The target is a TIR domain-containing protein from Geodermatophilaceae.

Target sequence: MSPPRVRWWERPESPTAFISHASADATQAAEIVRVLEAARLRCWLAPRDIPVGSEWATAIVDGIRRSRLLVVVFSVRSCASPEVYREVELASRERKPMLTVRIDRTAELTGPLAFFLSSIQWFEATARPLRPQLGRLPSTVAGLLDVPVTPPPPPTAAPVSGAQPEESIRSVSLDDLTRSGPIFRPWAH

Starting minibinder sequence: MFSEDDIEQIKKKASMYIAIKSKGSPELAIDILDQYFDLVDRLREEGDDEAADEAMDAFFDILERYENGEIDEATLIRALEKYIASQ

The predicted pose of the binder on its target:
């Protein structure tokens, strides 16, 4: 039985970027998605965007085909991931633009992914913490697609005028919550 | 009523979603999420399917409010803690 349809359970209608990542890199993938979606570049990623109870492989294929590009979270773990390999292979077959975000200084492009990724653009993000390095990632993605990046609102006279979302959010009306980590068994797709 | 596999998938989806929305370190939120789903699993193991379903309904309502920006991460954590404590 499917859960109620809340927006965060539904796959994006028109994703810009499919995020291919190993399950062990879920934290880094989440930070990359956060940065891209803050710039209004919609992402598709497992497990968030797979409908509950759906065939996983079918959902992945649909996600890649509906996305305008593939972003590979590149690490030692993704180099060994059959799921990442299959996603990259499909995106290559569909002639999708691809961008590699390198999150691991020691990961080298020597395995099966080299066949697909050796001639594509790389974004280097190997220091820690990860998030400060991602500032130019939205413009890099938009540049590959020739689309505008939505700039953050300028800092005008304190965005704290009474209607700001964060202040209304702090006065919680009723009952509240949150979540955890990774992820999905790789063979399930 | 959700199957055991569906509940595990829902937990993983919610975990990723919260990690993406978190403005800081989501570790506390993730820990409380784990405790919440341990509660759901315990209710099912005890045969109290109605209470397990009520816990899942409350979970979805609270997550929707977090998605809509009605509550922040700290409030999300408190809501989960309060629900767990009330059981």
């Amino acid at each position: 039985m499917s859960p109620p349809r809340v927006r965060w359970w539904e796959r994006p209608e028109s994703p810009t970027a499919f995020i291919s990542h190993a399950s062990a890199d879920a934290t880094q993938a989440a930070e990359i998605v956060r940065v891209l979606e803050a710039a209004r570049l919609r992402c598709w990623l497992a497990p968030r965007d797979i409908p509950v109870g759906s065939e996983w492989a079918t959902a992945i294929v649909d996600g890649i085909r509906r996305s305008r590009l593939l972003v590979v979270v590149f690490s030692v773990r993704s180099c060994a991931s059959p799921e990442v390999y299959r996603e990259v292979e499909l995106a290559s077959r569909e002639r999708k633009p691809m961008l590699t975000v390198r999150i691991d200084r020691t990961a080298e492009l020597t395995g099966p992914l080299a066949f697909f990724l050796s001639s594509i653009q790389w974004f280097e993000a190997t220091a820690r913490p990860l998030r400060p390095q991602l500032g130019r990632l939205p413009s890099t993605v938009a540049g590959l697609l020739d689309v505008p990046v939505t700039p953050p609102p300028p800092p005008t006279a304190a965005p704290v005028s009474g209607a700001q979302p964060e202040e209304s959010i702090r006065s919680v009306s009723l009952d509240d919550l949150t979540r955890s980590g990774p992820i999905f068994r790789p063979w399930a797709h | 009523m959700f199957s055991e596999d569906d509940i595990e998938q829902i937990k993983k989806k919610a975990s990723m979603y919260i990690a993406i929305k978190s403005k800081g370190s989501p570790e506390l939120a993730i820990d409380i999420l784990d405790q919440y789903f341990d509660l759901v699993d315990r209710l099912r193991e005890e045969g109290d399917d109605e209470a397990a379903d009520e816990a899942m309904d409350a979970f979805f309502d609270i997550l929707e409010r977090y998605e809509n920006g009605e509550i922040d991460e700290a409030t999300l954590i408190r809501a989960l803690e309060k629900y767990i404590a009330s059981q």

Nothing here was measured in a binding experiment: the structures and the effects of substitutions are all computed predictions.

## Step 1: Gly69Ile

Gly69Ile is expected to hurt badly compared with the starting design, which is the first template (the best design so far, on which each step is made). Binder Gly69 lies in a loop after helix 3 and only grazes target Pro165. With isoleucine there, the binder can no longer be placed reliably on the target. Glycine can adopt backbone angles that a β-branched residue cannot, so the cause may be strain in the binder's own loop. Gly69 stays.

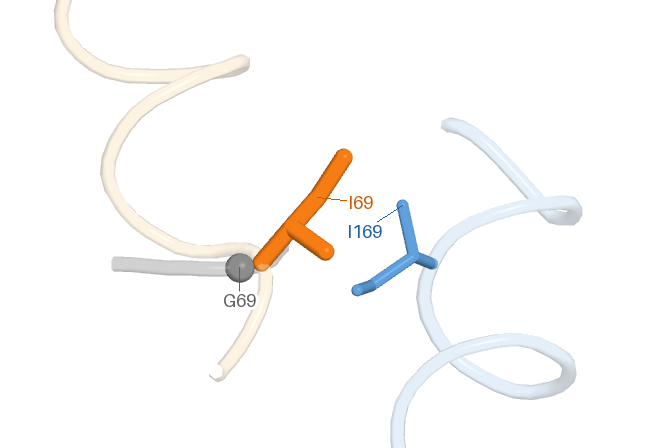
Gly69Ile near target Ile169, with the variant laid onto the template's pose, the old side chain in gray, the new one in orange and the target in blue. Throughout, dashed lines are the polar contacts of just the one model drawn; some don't hold up in repeat predictions, and the text doesn't count them.

## Step 2: Tyr17His

Tyr17His is predicted to be harmless, though no improvement. From binder helix 1, Tyr17 rests against target Trp8; histidine instead meets target Arg48, and the binder shifts. The smaller ring appears to trade one partner for another of similar worth. The template keeps its tyrosine.

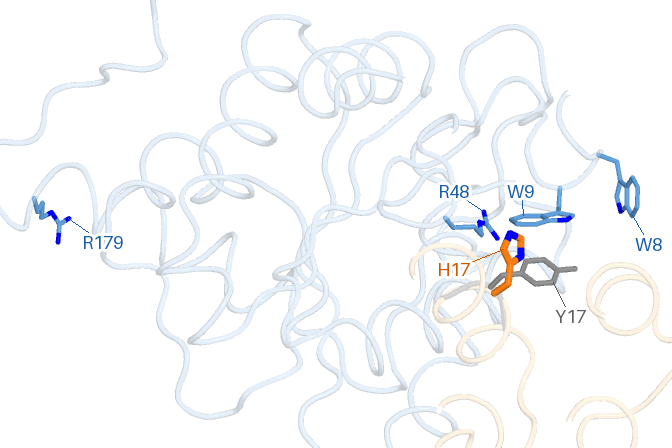
Tyr17His with target Trp8, Trp9, Arg48 and Arg179.

## Step 3: Glu70His

Glu70His is computed to be unfavorable. Binder Glu70 is a loop residue with no lasting contact with the target, and the variant has no dependable bound arrangement. The contacts do not explain the result, although losing a surface charge could affect the binder itself. The substitution is dropped.

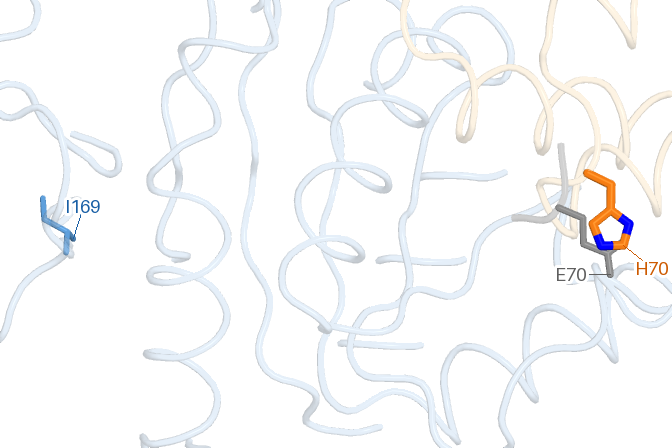
Glu70His with target Ile169.

## Step 4: Ile18Asp

Ile18Asp is predicted to be very harmful. Ile18, in binder helix 1, does not consistently touch the target, yet replacing it leaves the binder's placement uncertain. Aspartate is charged and a poor helix former, so it may disrupt hydrophobic packing that supports this helix. Ile18 is retained.

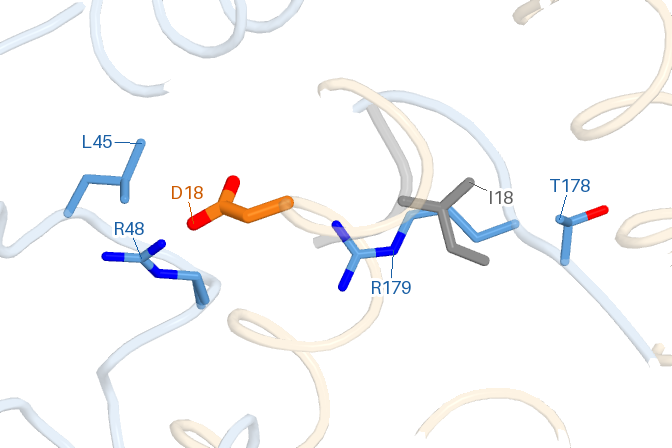
Ile18Asp laid onto the template's pose, with target Leu45, Arg48, Thr178 and Arg179.

## Step 5: Phe2Tyr + Ile71Lys

Together, Phe2Tyr + Ile71Lys are expected to hurt a great deal. Both positions are in binder loops: Phe2 has no regular target partner in this template, while Ile71 brushes target Val172 and Leu177. The variant yields no trustworthy complex. Exchanging a hydrophobic side chain for a charged one is more drastic than adding a hydroxyl, but the two effects cannot be separated. Neither substitution is kept.

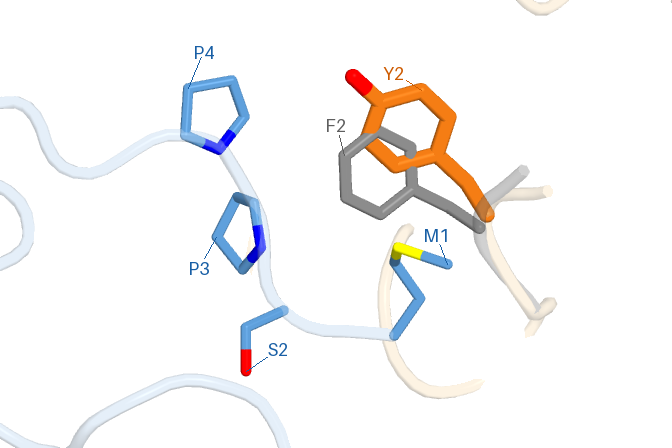
Phe2Tyr laid onto the template's pose, with target Met1, Ser2, Pro3 and Pro4.

## Step 6: Gln9Asn

The computed effect of Gln9Asn is roughly neutral. Gln9, in binder helix 1, lies against target Val52 and hydrogen-bonds to the backbone of target Gly53. Asparagine, the same amide on a shorter stem, contacts target Trp56 instead. The binder moves, and its Asp6 also loses touch with Val52. The new contact may offset these losses, but with no net gain the template stands.

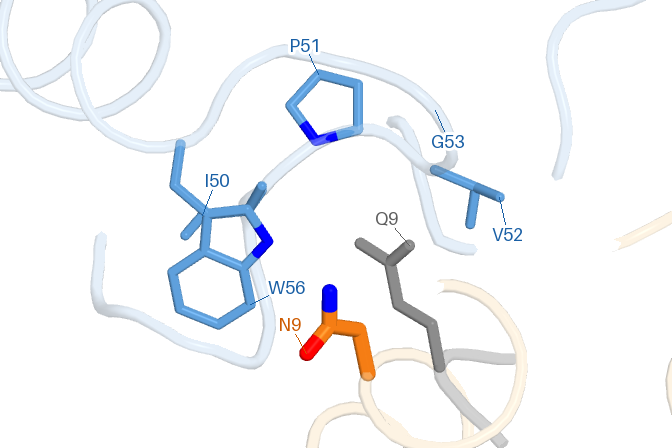
Gln9Asn with target Ile50, Pro51, Val52, Gly53 and Trp56.

## Step 7: Arg65Phe

Arg65Phe is computed to be strongly unfavorable. Arg65 sits in binder helix 3 without a persistent target contact, and the variant cannot be positioned with confidence. No lost interface contact accounts for this; perhaps a hydrophobic ring is a poor replacement for a charge that interacts with water or the rest of the binder. The arginine remains.

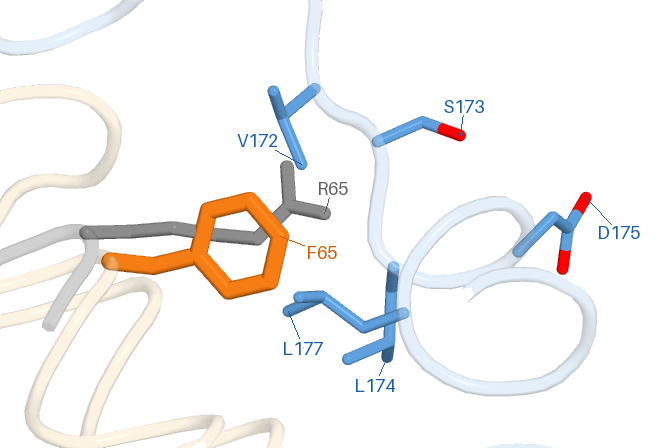
Arg65Phe with target Val172, Ser173, Leu174, Asp175 and Leu177.

## Step 8: Phe59Tyr + Asp72Asn

The pair Phe59Tyr + Asp72Asn is predicted to be severely harmful. Binder Phe59, in helix 3, makes only glancing contact with target Trp8, and binder Asp72, in a loop, has no stable partner on the target. With both changed, no convincing binding mode emerges. A buried hydroxyl or a lost charge could unsettle the fold, but neither can be singled out. The template is unchanged.

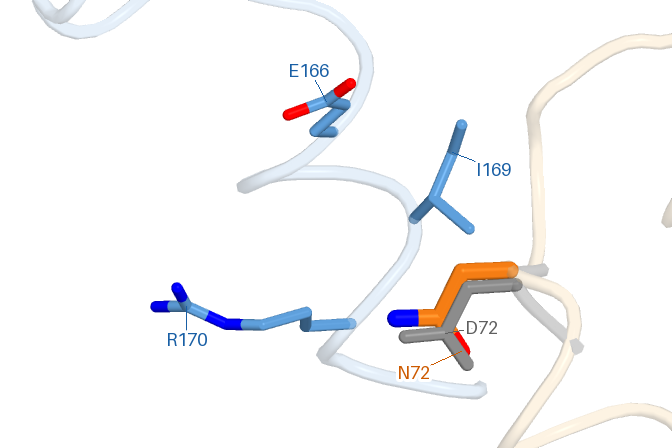
Asp72Asn laid onto the template's pose, with target Glu166, Ile169 and Arg170.

## Step 9: Gln9Phe

Gln9Phe is expected to hurt considerably. Binder Gln9 contacts target Val52 and the backbone of Gly53, whereas the phenylalanine variant has no well-defined position on the target. Since asparagine is tolerated without that Gly53 hydrogen bond, its loss alone is an unlikely explanation. More plausibly, a bulky nonpolar ring fits poorly beside this target loop, where either amide can be accommodated. Gln9 is kept.

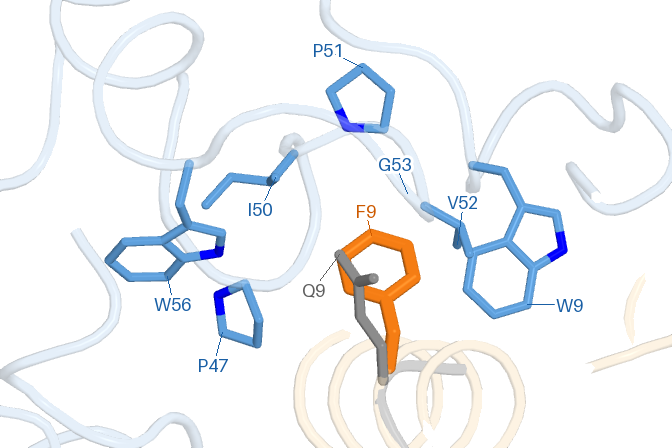
Gln9Phe laid onto the template's pose, with target residues including Pro47, Val52, Gly53 and Trp56.

## Step 10: Tyr17Trp

Tyr17Trp is predicted to be helpful. Where binder Tyr17 touches target Trp8, tryptophan reaches both Trp8 and Arg48. The binder readjusts, and its Lys13 gives up a hydrogen bond to the backbone of target Trp9.

Tyrosine and histidine each engage one of these partners, so the likely advantage is that the larger indole spans both. Its broad face suits an aromatic neighbor as well as the flat, positive end of an arginine. This variant becomes the template.

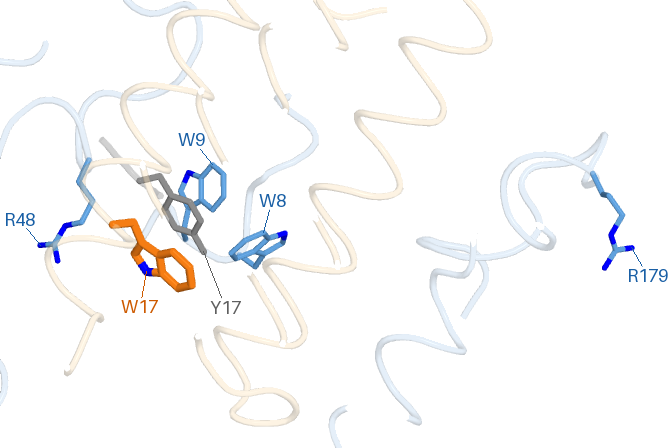
Tyr17Trp with target Trp8, Trp9, Arg48 and Arg179.

## Step 11: Ile20Val

On the Trp17 template, Ile20Val is computed to be favorable. Ile20, near the end of binder helix 1, nestles among target Ala30, Val33, Arg34, Leu45 and Arg48. Valine still sits against Ala30, Val33 and Arg34 but no longer reaches Leu45 or Arg48. As the binder resettles, its Lys13 leaves target Pro47.

More contact is thus not always better. Valine remains hydrophobic and β-branched, and being one carbon smaller may let the helix seat more comfortably now that Trp17 also leans on Arg48. Val20 joins the template.

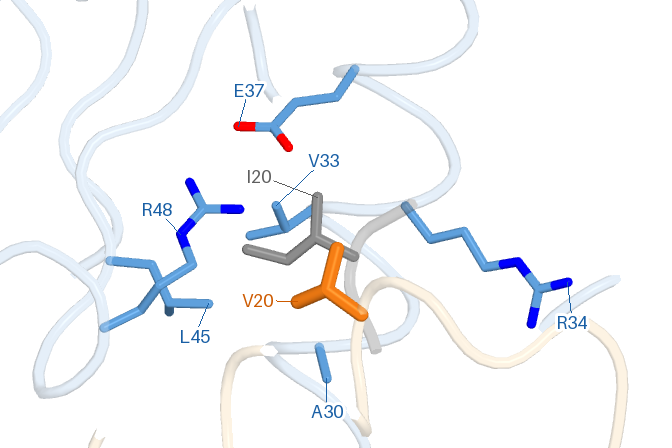
Ile20Val with target Ala30, Val33, Arg34, Glu37, Leu45 and Arg48.

## Step 12: Lys23Glu + Thr75Glu

Making Lys23Glu + Thr75Glu is expected to help. Binder Lys23, in the loop after helix 1, lies against target Arg34, putting like charges close together. Glutamate preserves the contact and adds a salt bridge. The binder's position changes, bringing its Ile10 against target Trp8.

Position 75, in binder helix 4, has no sustained target contact before or after. The charge reversal is therefore the more obvious explanation, but it is not tested alone and Glu75 may contribute. Both substitutions enter the template.

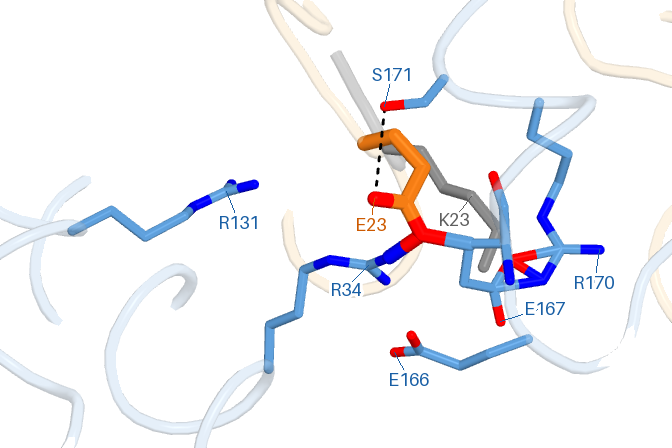
Lys23Glu with the old binder laid onto the new pose, among target residues including Arg34, Arg131 and Arg170.

## Step 13: Met1Tyr + Ser25Trp

Met1Tyr + Ser25Trp is predicted to be harmful. The binder's Met1 rests on the target's own Met1, which tyrosine only skims. At binder loop position 25, neither serine nor tryptophan holds a contact with the target. Looser packing at the terminus or a large ring left without a partner could be responsible. Both substitutions are discarded.

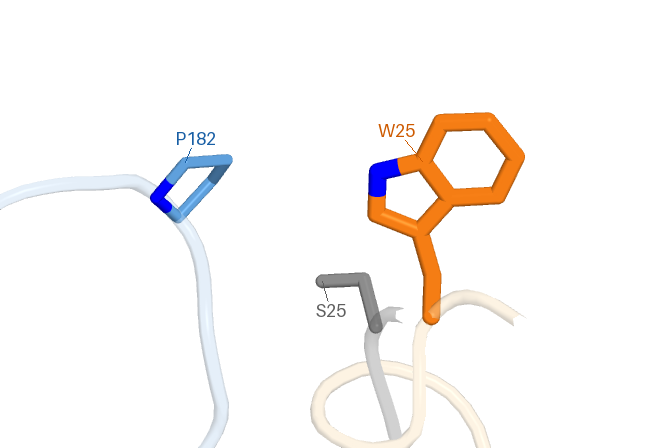
Ser25Trp near target Pro182, with the old binder laid onto the new pose.

## Step 14: Glu64Asp

Glu64Asp is computed to be unfavorable. From binder helix 3, Glu64 both lies along target Arg5 and forms a salt bridge with it; aspartate retains only the salt bridge. The binder also shifts: its Phe2 leaves target Trp9, its Ile10 leaves target Trp8, and its Lys13 loses a hydrogen bond to the Trp8 backbone.

New contacts, from binder Lys13 to Trp9 and from binder Glu67 to Trp8, apparently do not compensate. This suggests that reach matters here as well as charge, and Glu64 stays.

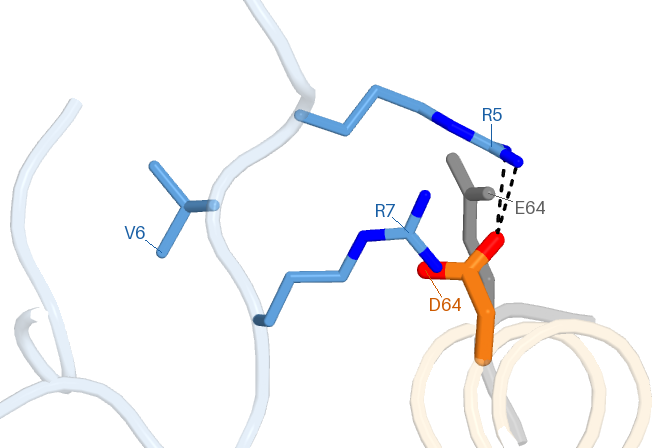
Glu64Asp with target Arg5, Val6 and Arg7.

## Step 15: Asp6Glu + Lys21Leu

In combination, Asp6Glu + Lys21Leu are expected to hurt. Both positions in binder helix 1 keep their contacts: residue 6 touches target Val52, and the backbone of residue 21 hydrogen-bonds to target Arg34. Elsewhere, binder Ile10 gains contact with Val52, but binder Met1 and Phe2 part from target Met1, and binder Lys13 loses its hydrogen bond to the backbone of target Trp8. These indirect losses may explain the outcome, though they cannot be assigned to either substitution. Neither is adopted.

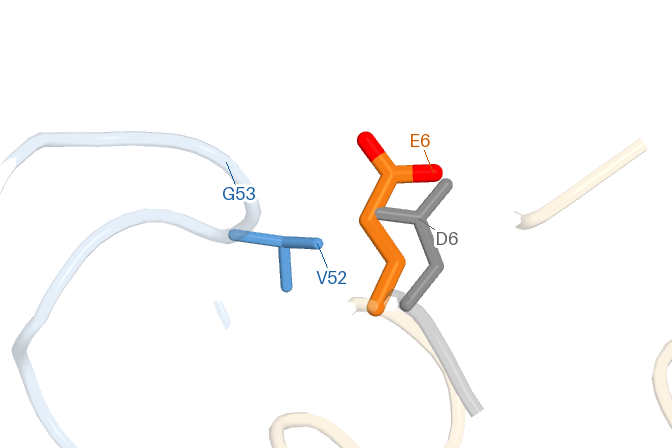
Asp6Glu with target Val52 and Gly53.

## The resulting design

The best design carries Tyr17Trp + Ile20Val + Lys23Glu + Thr75Glu. The combination is computed to be strongly favorable relative to the start, and its interface is predicted with confidence.

Final sequence: MFSEDDIEQIKKKASMWIAVKSEGSPELAIDILDQYFDLVDRLREEGDDEAADEAMDAFFDILERYENGEIDEAELIRALEKYIASQ

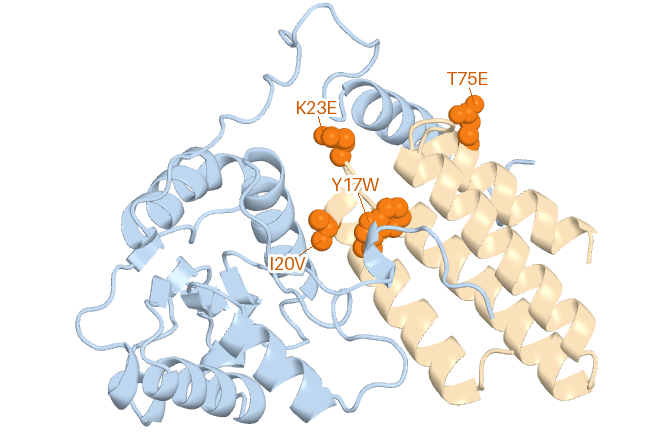
The whole final complex, with the target in pale blue, the binder in pale orange and the side chains that differ from the start as orange spheres.

## What this target wants

The predictions favor an interface carried mainly by binder helix 1. They prefer a large aromatic at position 17, spanning target Trp8 and Arg48, and a compact hydrophobic residue at 20, against target Ala30, Val33 and Arg34. An acidic residue at 23 complements Arg34, although its benefit is seen only alongside Glu75. Position 9 accepts either amide, but not phenylalanine. In helix 3, position 64 does better with glutamate than aspartate opposite target Arg5.

Several untested positions also support the modelled interface. Binder Ile10, Ala14, Phe60 and Leu63 give target Trp8 hydrophobic surroundings, binder Met16 lies among target Ala26, Leu45, Pro47 and Arg48, and binder Lys13 hydrogen-bonds to the target backbone.

The predictions also argue against treating positions with little target contact as free to change. Aspartate at binder position 18, phenylalanine at 65 and isoleucine at 69 are each expected to hurt badly, and histidine at 70 less so, possibly because the original residues maintain the fold that presents the binding surface.